The surface this binder covered on ferrous iron transport protein A, from Bacillota, combined a largely hydrophobic β-strand, a helix bearing both charged and nonpolar side chains, and a loop with two prolines. The 72-residue minibinder met it mainly with its third strand and first helix. None of the designs was made or tested in a lab, so every structure and binding effect here is a prediction.

Target sequence: MYDNLTSLSSLSLGKVGKIKSLQCDGMLRRRMLDLGLIDDTVIEALYKSPSGDPTAYYVRGAVIAIRSEEAEKILVELN

Starting binder: HDKDKYITAIARIEKEGDLWALNVDLIFHEGDEEWVMPMSMRRDTKAEVEAFLIDLLELVAGDDLEGVTLYQ

Modelled complex:
């Protein structure tokens, strides 16, 4: 059951999702995987920059900033 | 003006117990304004945090990166 599938860029601050798919290839995909953005990994939206982009996420013990352009390519399942 | 918007970073790599810590202040510049987005992570080896730093800066800043100051 995958009722609430959405892009990471649509995940509201304070909400948690589970990574289901990276919709990118090549070097971008490699970098995302190396940063811990792998299937079935829990990710939480923490805060946005003052301008509203990028957003900081908590994933596998790291706090990393991801621009909306890249976050749109990360499919997550909501609770 | 491409130079009106750019990114710099201040990164610190430190050993903390059995782990290596990376702390990065990502500084966004737009005209006269600056804002900071802190990032952090820990890994078992220094090489892992160094590799993570490279991947992180490429993903977030890419061509907008004008400079990095690294303290280790």
């Amino acid at each position: 059951m995958y009722d609430n599938l959405t892009s990471l860029s649509s995940l509201s601050l304070g909400k948690v999702g589970k990574i289901k798919s990276l919709q990118c290839d090549g070097m971008l995909r490699r970098r995302m995987l190396d940063l811990g953005l792998i299937d079935d990994t829990v990710i939480e939206a923490l805060y946005k920059s003052p301008s509203g982009d990028p957003t900081a996420y908590y994933v596998r013990g790291a706090v990393i900033a991801i621009r909306s352009e890249e976050a749109e390519k990360i499919l997550v399942e909501l609770n | 003006h491409d130079k009106d918007k750019y990114i710099t970073a201040i990164a610190r790599i430190e050993k903390e117990g059995d782990l290596w810590a990376l702390n990065v202040d990502l500084i966004f510049h737009e005209g006269d304004e600056e804002w900071v987005m802190p990032m952090s992570m820990r890994r078992d080896t220094k090489a892992e945090v160094e590799a993570f730093l490279i991947d992180l800066l490429e993903l977030v800043a890419g061509d907008d990166l004008e400079g990095v100051t690294l303290y280790q």

Each step made one mutation in the current lead, the best binder so far. The first, M41K, was expected to weaken binding. On the binder's third strand, M41 had rested against target A62, whereas the lysine variant could not be placed reliably. A charge may be unwelcome beside that nonpolar patch, and the starting design stayed.

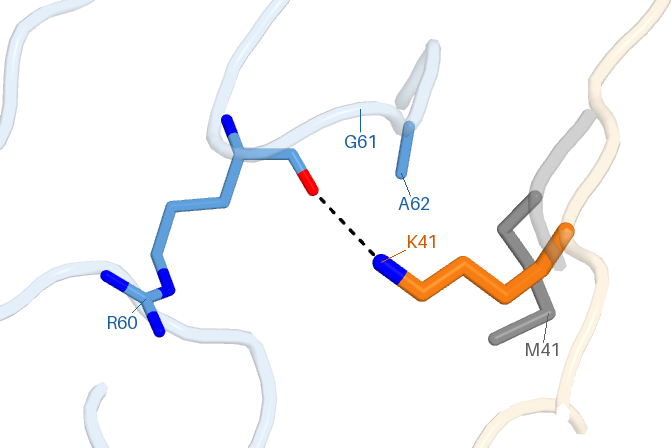
M41K near target R60, G61 and A62, with the old side chain gray, the new one orange and target residues blue. These views use one predicted model apiece and draw its polar contacts as dashes; some don't hold up in repeat predictions, and the text doesn't count them.

Carrying D55K, the binder formed a weaker predicted interaction than the current lead. From the binder's helix, D55 had made a salt bridge with target R31 and touched L35, while lying near the like-charged D34. The variant had no dependable pose, perhaps because lysine and R31 repel each other, and it was dropped.

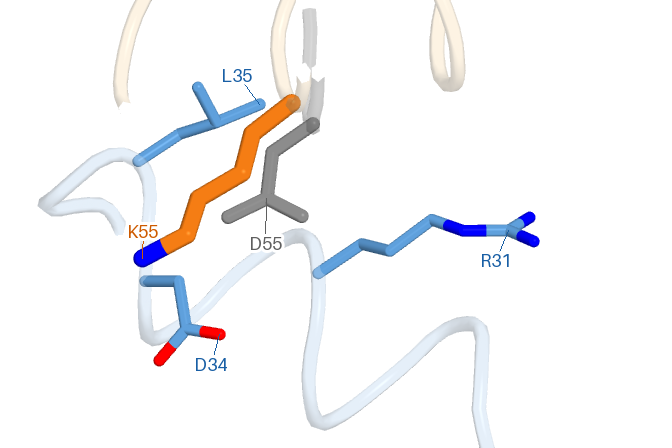
D55K with target R31, D34 and L35.

With M39I in place, predicted binding fell. This third-strand methionine had lain across target V63, I64 and A65, and the isoleucine version found no convincing fit. Both are hydrophobic, so the loss may reflect shape, since isoleucine is shorter and branches near the backbone. M39 was kept.

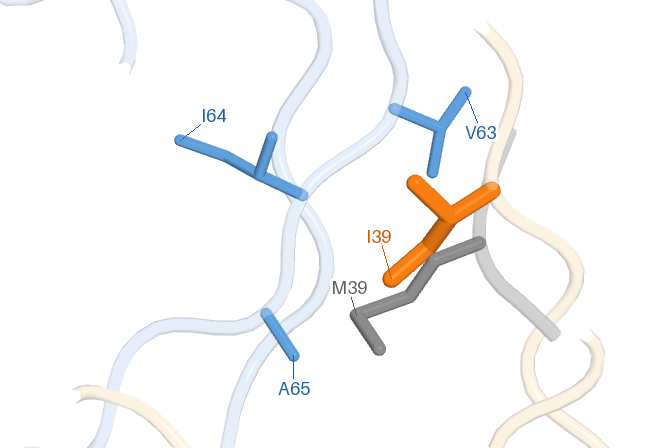
M39I beside target V63, I64 and A65.

As for V68F, the modelled binder ended up binding about as well as before. Neither side chain made lasting contact with the target from this fourth-strand position, so the ring presumably had nothing to add. The current lead stood.

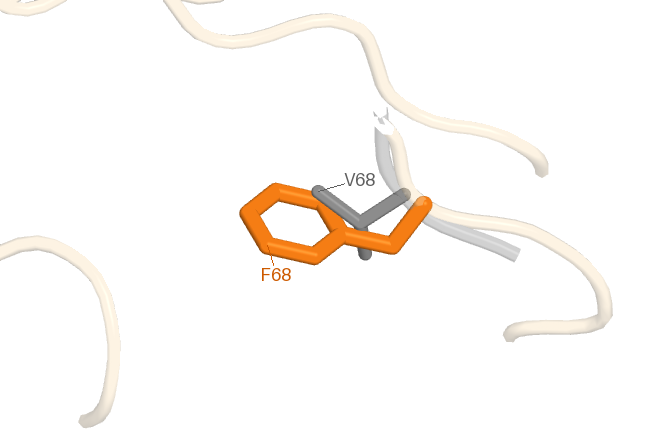
V68F, with no target residue close enough to draw.

The next step, V60L, was expected to strengthen the complex greatly. Like valine, leucine at this helix position leaned on target A65 and kept a backbone hydrogen bond to R67. New contacts appeared elsewhere, between binder F28 and target S49 and between binder L59 and target I66. The longer side chain may have seated the whole binder more snugly. This design became the current lead.

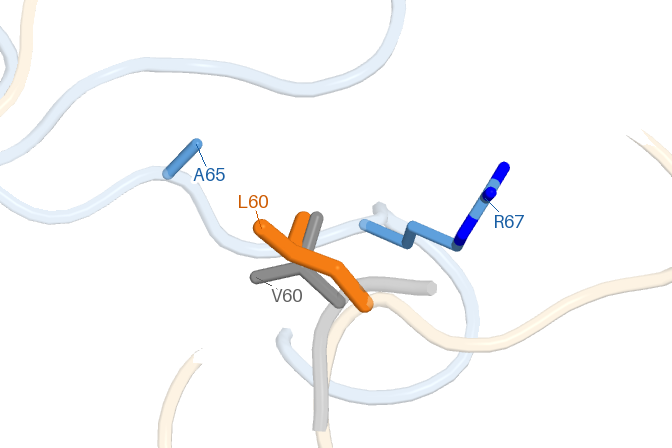
V60L with target A65 and R67.

For A51K, the predicted change in binding was negligible. Alanine on the binder's helix had no stable partner, while lysine reached target D34 to form a salt bridge. Exposed charge pairs often gain little because water competes for them, which may have applied here. The mutation was not kept.

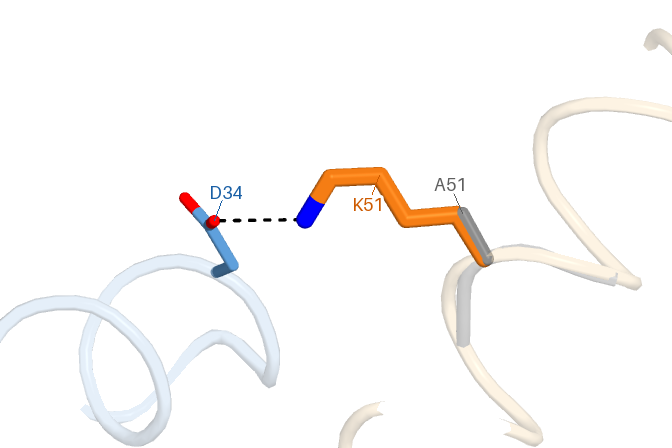
A51K and target D34.

L56Q was expected to weaken binding sharply. Glutamine preserved this helix position's contact with target I64 and added a hydrogen bond to the backbone of A65. However, binder M39 lost touch with target V63, and binder L59 with target I66. The new bond apparently could not pay for putting a polar group on a hydrophobic patch, and leucine stayed.

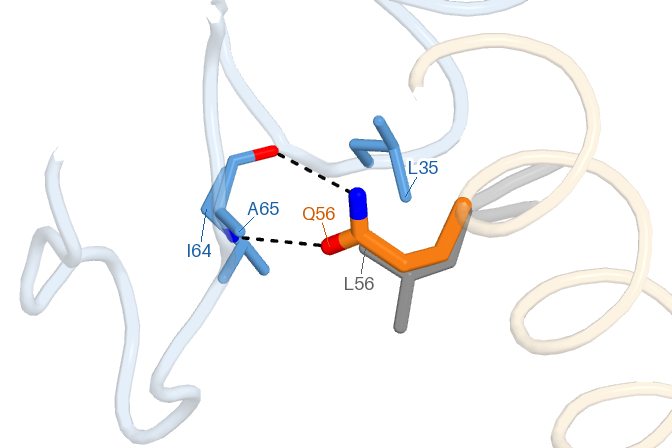
L56Q among target L35, I64 and A65.

With D55Q, the binder formed a predicted interaction that roughly matched the current lead's. Glutamine traded the salt bridge to target R31 for a hydrogen bond and still lay against R31 and L35, while binder L59 gained contact with R31. Removing the negative charge near target D34 may have offset the lost bridge. The current lead kept D55.

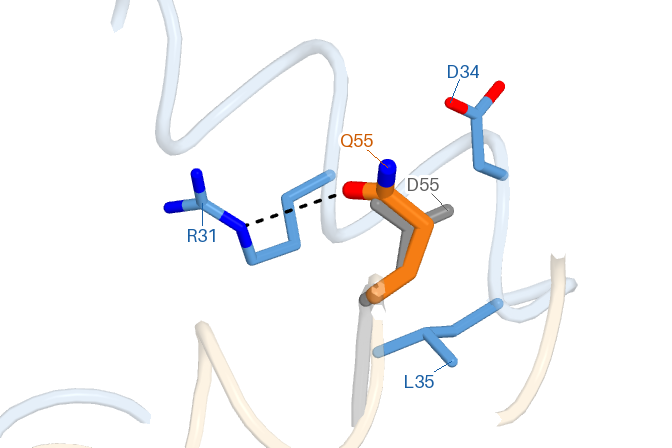
D55Q beside target R31, D34 and L35.

Once W35S was in place, computed binding fell steeply. The third-strand tryptophan had covered target Y47, S49 and P50, but serine reached only P50, and binder L59 also parted from target I66. A small polar side chain probably could not replace the broad face of the ring, so W35 remained.

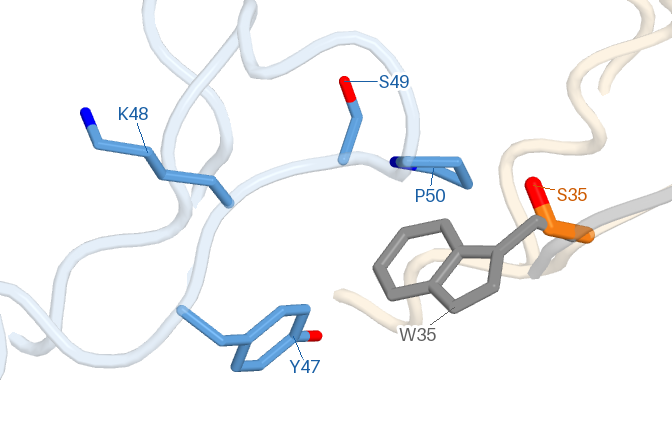
W35S with target Y47, K48, S49 and P50.

As for L60P, the binder ended up with better predicted binding. Proline gave up the backbone hydrogen bond to target R67 but nestled against P54 as well as A65. Elsewhere, binder R43 gained a hydrogen bond to the backbone of target D34, binder F52 shifted from target L35 to D34, and binder L56 picked up L35. Binder M39 and M41 lost their contacts with target V63 and A62, respectively.

Proline often disrupts helices, but here its compact, rigid ring may have favored a better overall fit. This variant became the current lead.

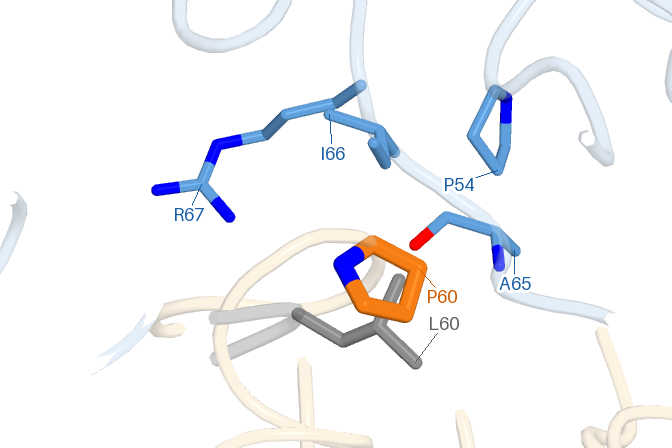
L60P among target P54, A65, I66 and R67.

M37F was expected to weaken the complex substantially. From the third strand, methionine had touched target Y47, K48, S49, P54, A56 and A65. Phenylalanine kept all of these and added T55, while binder L59 gained target M32, so the contacts alone did not explain the loss. Possibly a stiff ring fitted this hollow less comfortably than a flexible chain. M37 was retained.

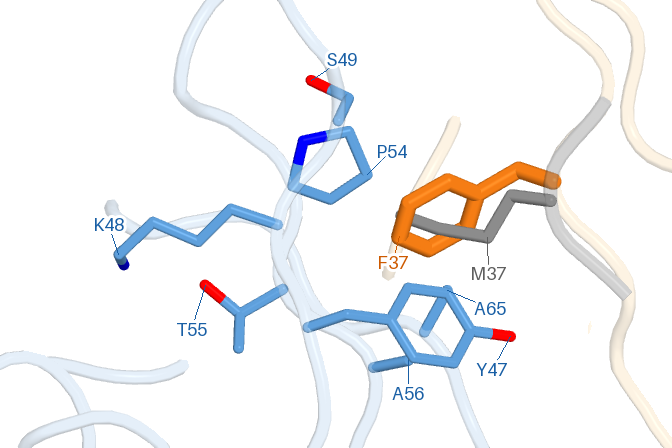
M37F surrounded by target Y47, K48, S49, P54, T55, A56 and A65.

The computed effect of A61S on binding was close to none. Alanine and serine at this helix position both only grazed target R67, consistent with a small, neutral swap at the rim of the interface. The current lead was unchanged.

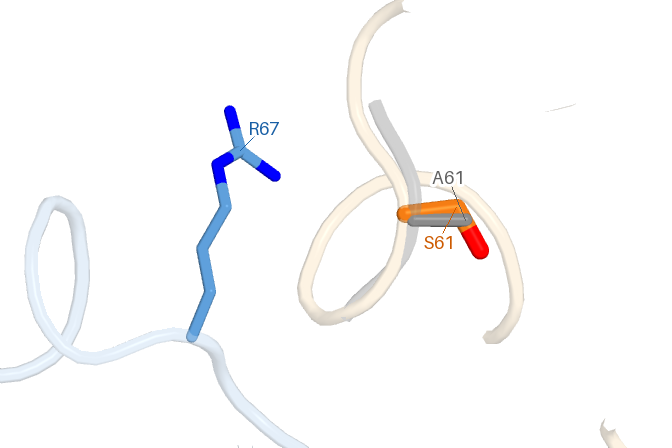
A61S next to target R67.

D55A was expected to leave binding about where it was. Alanine still touched target R31 and L35, but shed both the salt bridge to R31 and the like charge near D34. Together with D55Q, this suggested that the aspartate's charge brought little net benefit. The mutation was not carried forward.

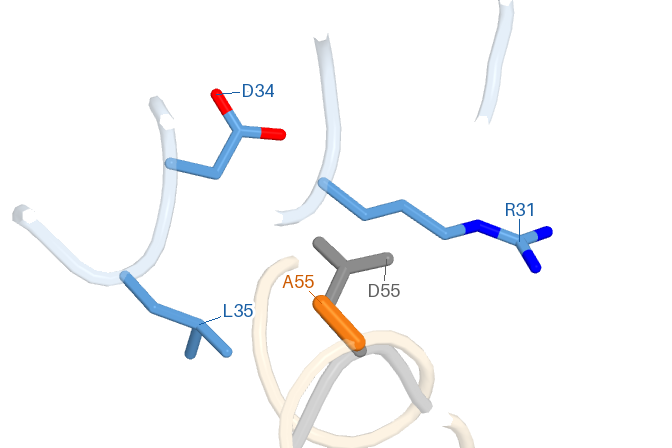
D55A with target R31, D34 and L35.

Carrying L56Q, now alongside P60, the binder formed a far weaker predicted interaction than the current lead. Leucine had sat firmly against target L35 and I64, whereas glutamine merely skimmed L35, V63, I64 and A65. Large losses in both backgrounds pointed to a need for nonpolar packing here, and L56 stayed.

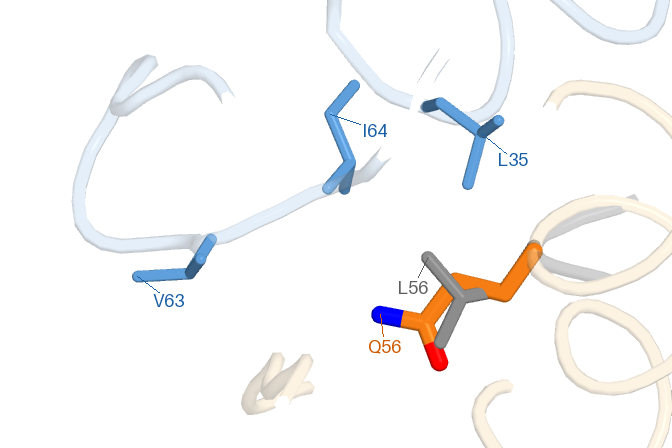
L56Q near target L35, V63 and I64.

With A61D in place, predicted binding dropped a long way. Alanine had only brushed target R67, yet the aspartate variant had no trustworthy pose and was discarded. Since serine had been tolerated, the negative charge was a plausible cause, perhaps through repulsion from nearby target E69.

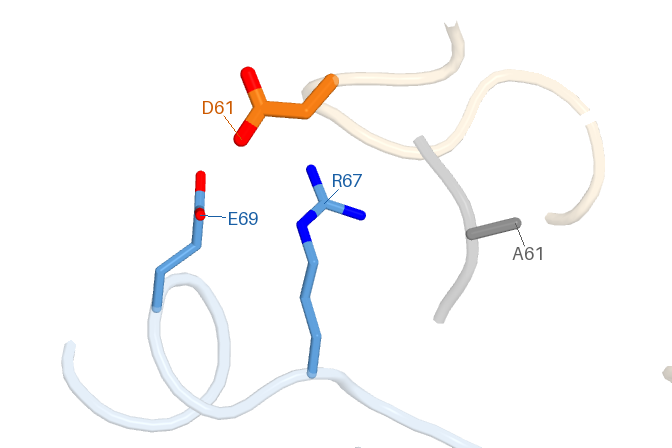
A61D laid onto the earlier design's pose, with target R67 and E69.

As for S40G, the modelled binder ended up binding worse. The backbone-to-backbone hydrogen bond joining its third strand to target V63 survived, so no lost contact accounted for the result. Glycine's flexibility may have made the strand less stable, and serine was kept.

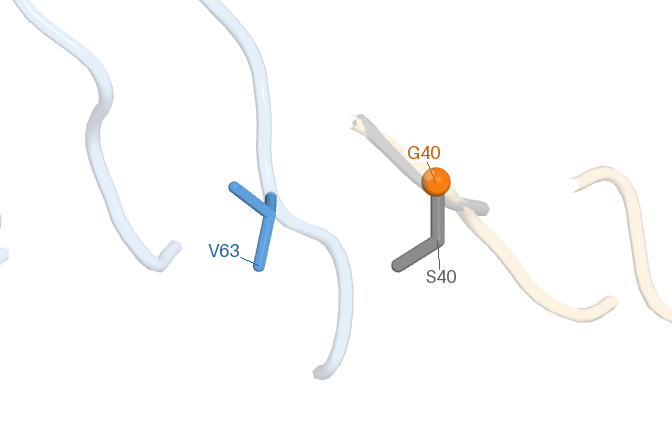
S40G beside target V63.

L56W was expected to weaken the complex severely. Tryptophan touched target L35 and I64 just as leucine had, but binder D55 lost contact with target L35 while binder L59 gained target M32. The bulky ring may have nudged the helix out of place. Taken with L56Q, this implied that both size and hydrophobicity mattered, and leucine again stayed.

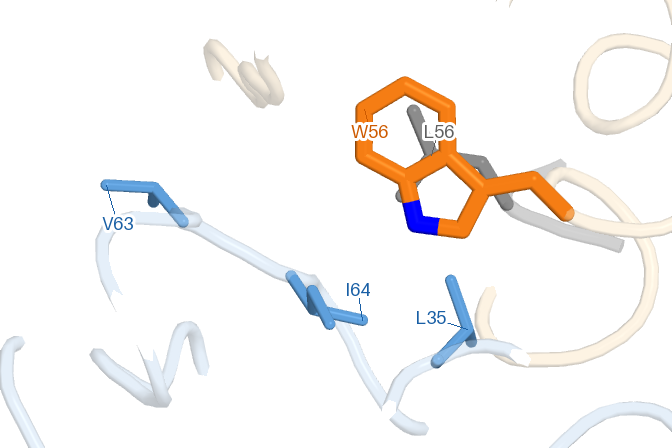
L56W among target L35, V63 and I64.

For A61E, the predicted change in binding was a large decrease. Where the alanine version had lightly touched target R67, the glutamate version could not be positioned with any certainty. Both acids thus fared alike, which supported the idea of repulsion near target E69 and E70.

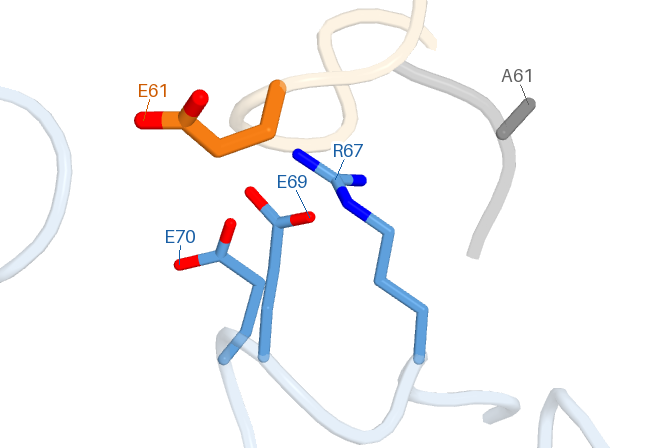
A61E laid onto the earlier design's pose, with target R67, E69 and E70.

The best design came from V60L followed by L60P, a net change of just V60P. It was predicted to bind far better than the starting binder, with a confidently modelled interface.

Final binder: HDKDKYITAIARIEKEGDLWALNVDLIFHEGDEEWVMPMSMRRDTKAEVEAFLIDLLELPAGDDLEGVTLYQ

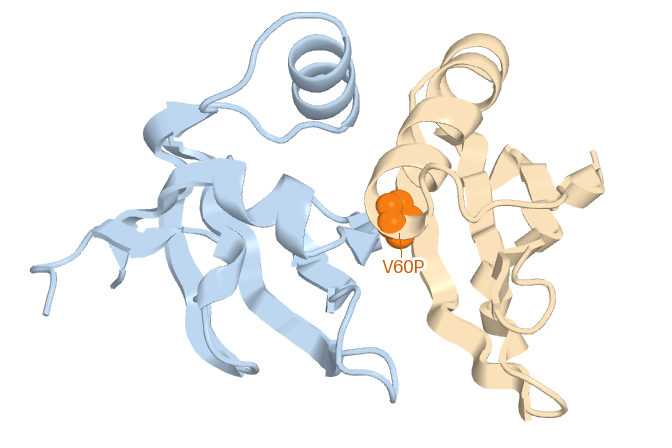
The final complex, with the target pale blue, the binder pale orange and the V60P side chain as orange spheres.

Against this target, the predictions favor a binder whose third strand pairs with target V63 through the backbone of S40, with serine preferred to glycine. Along that strand they favor a broad ring at W35 over target S49 and P50, and flexible methionines at 37 and 39 around target A65. On the binder's helix, they favor a medium-sized hydrophobic side chain, L56, against target L35 and I64. At binder position 60, proline against target P54 and A65 did best, followed by leucine and then valine.

Salt bridges from binder positions 51 and 55 brought little predicted benefit, and position 55 accepted aspartate, glutamine or alanine. The changes to avoid in the binder are lysine at 41 or 55, an acid at 61, a polar or oversized side chain at 56, a small polar one at 35, and the stiffer hydrophobic replacements M37F and M39I.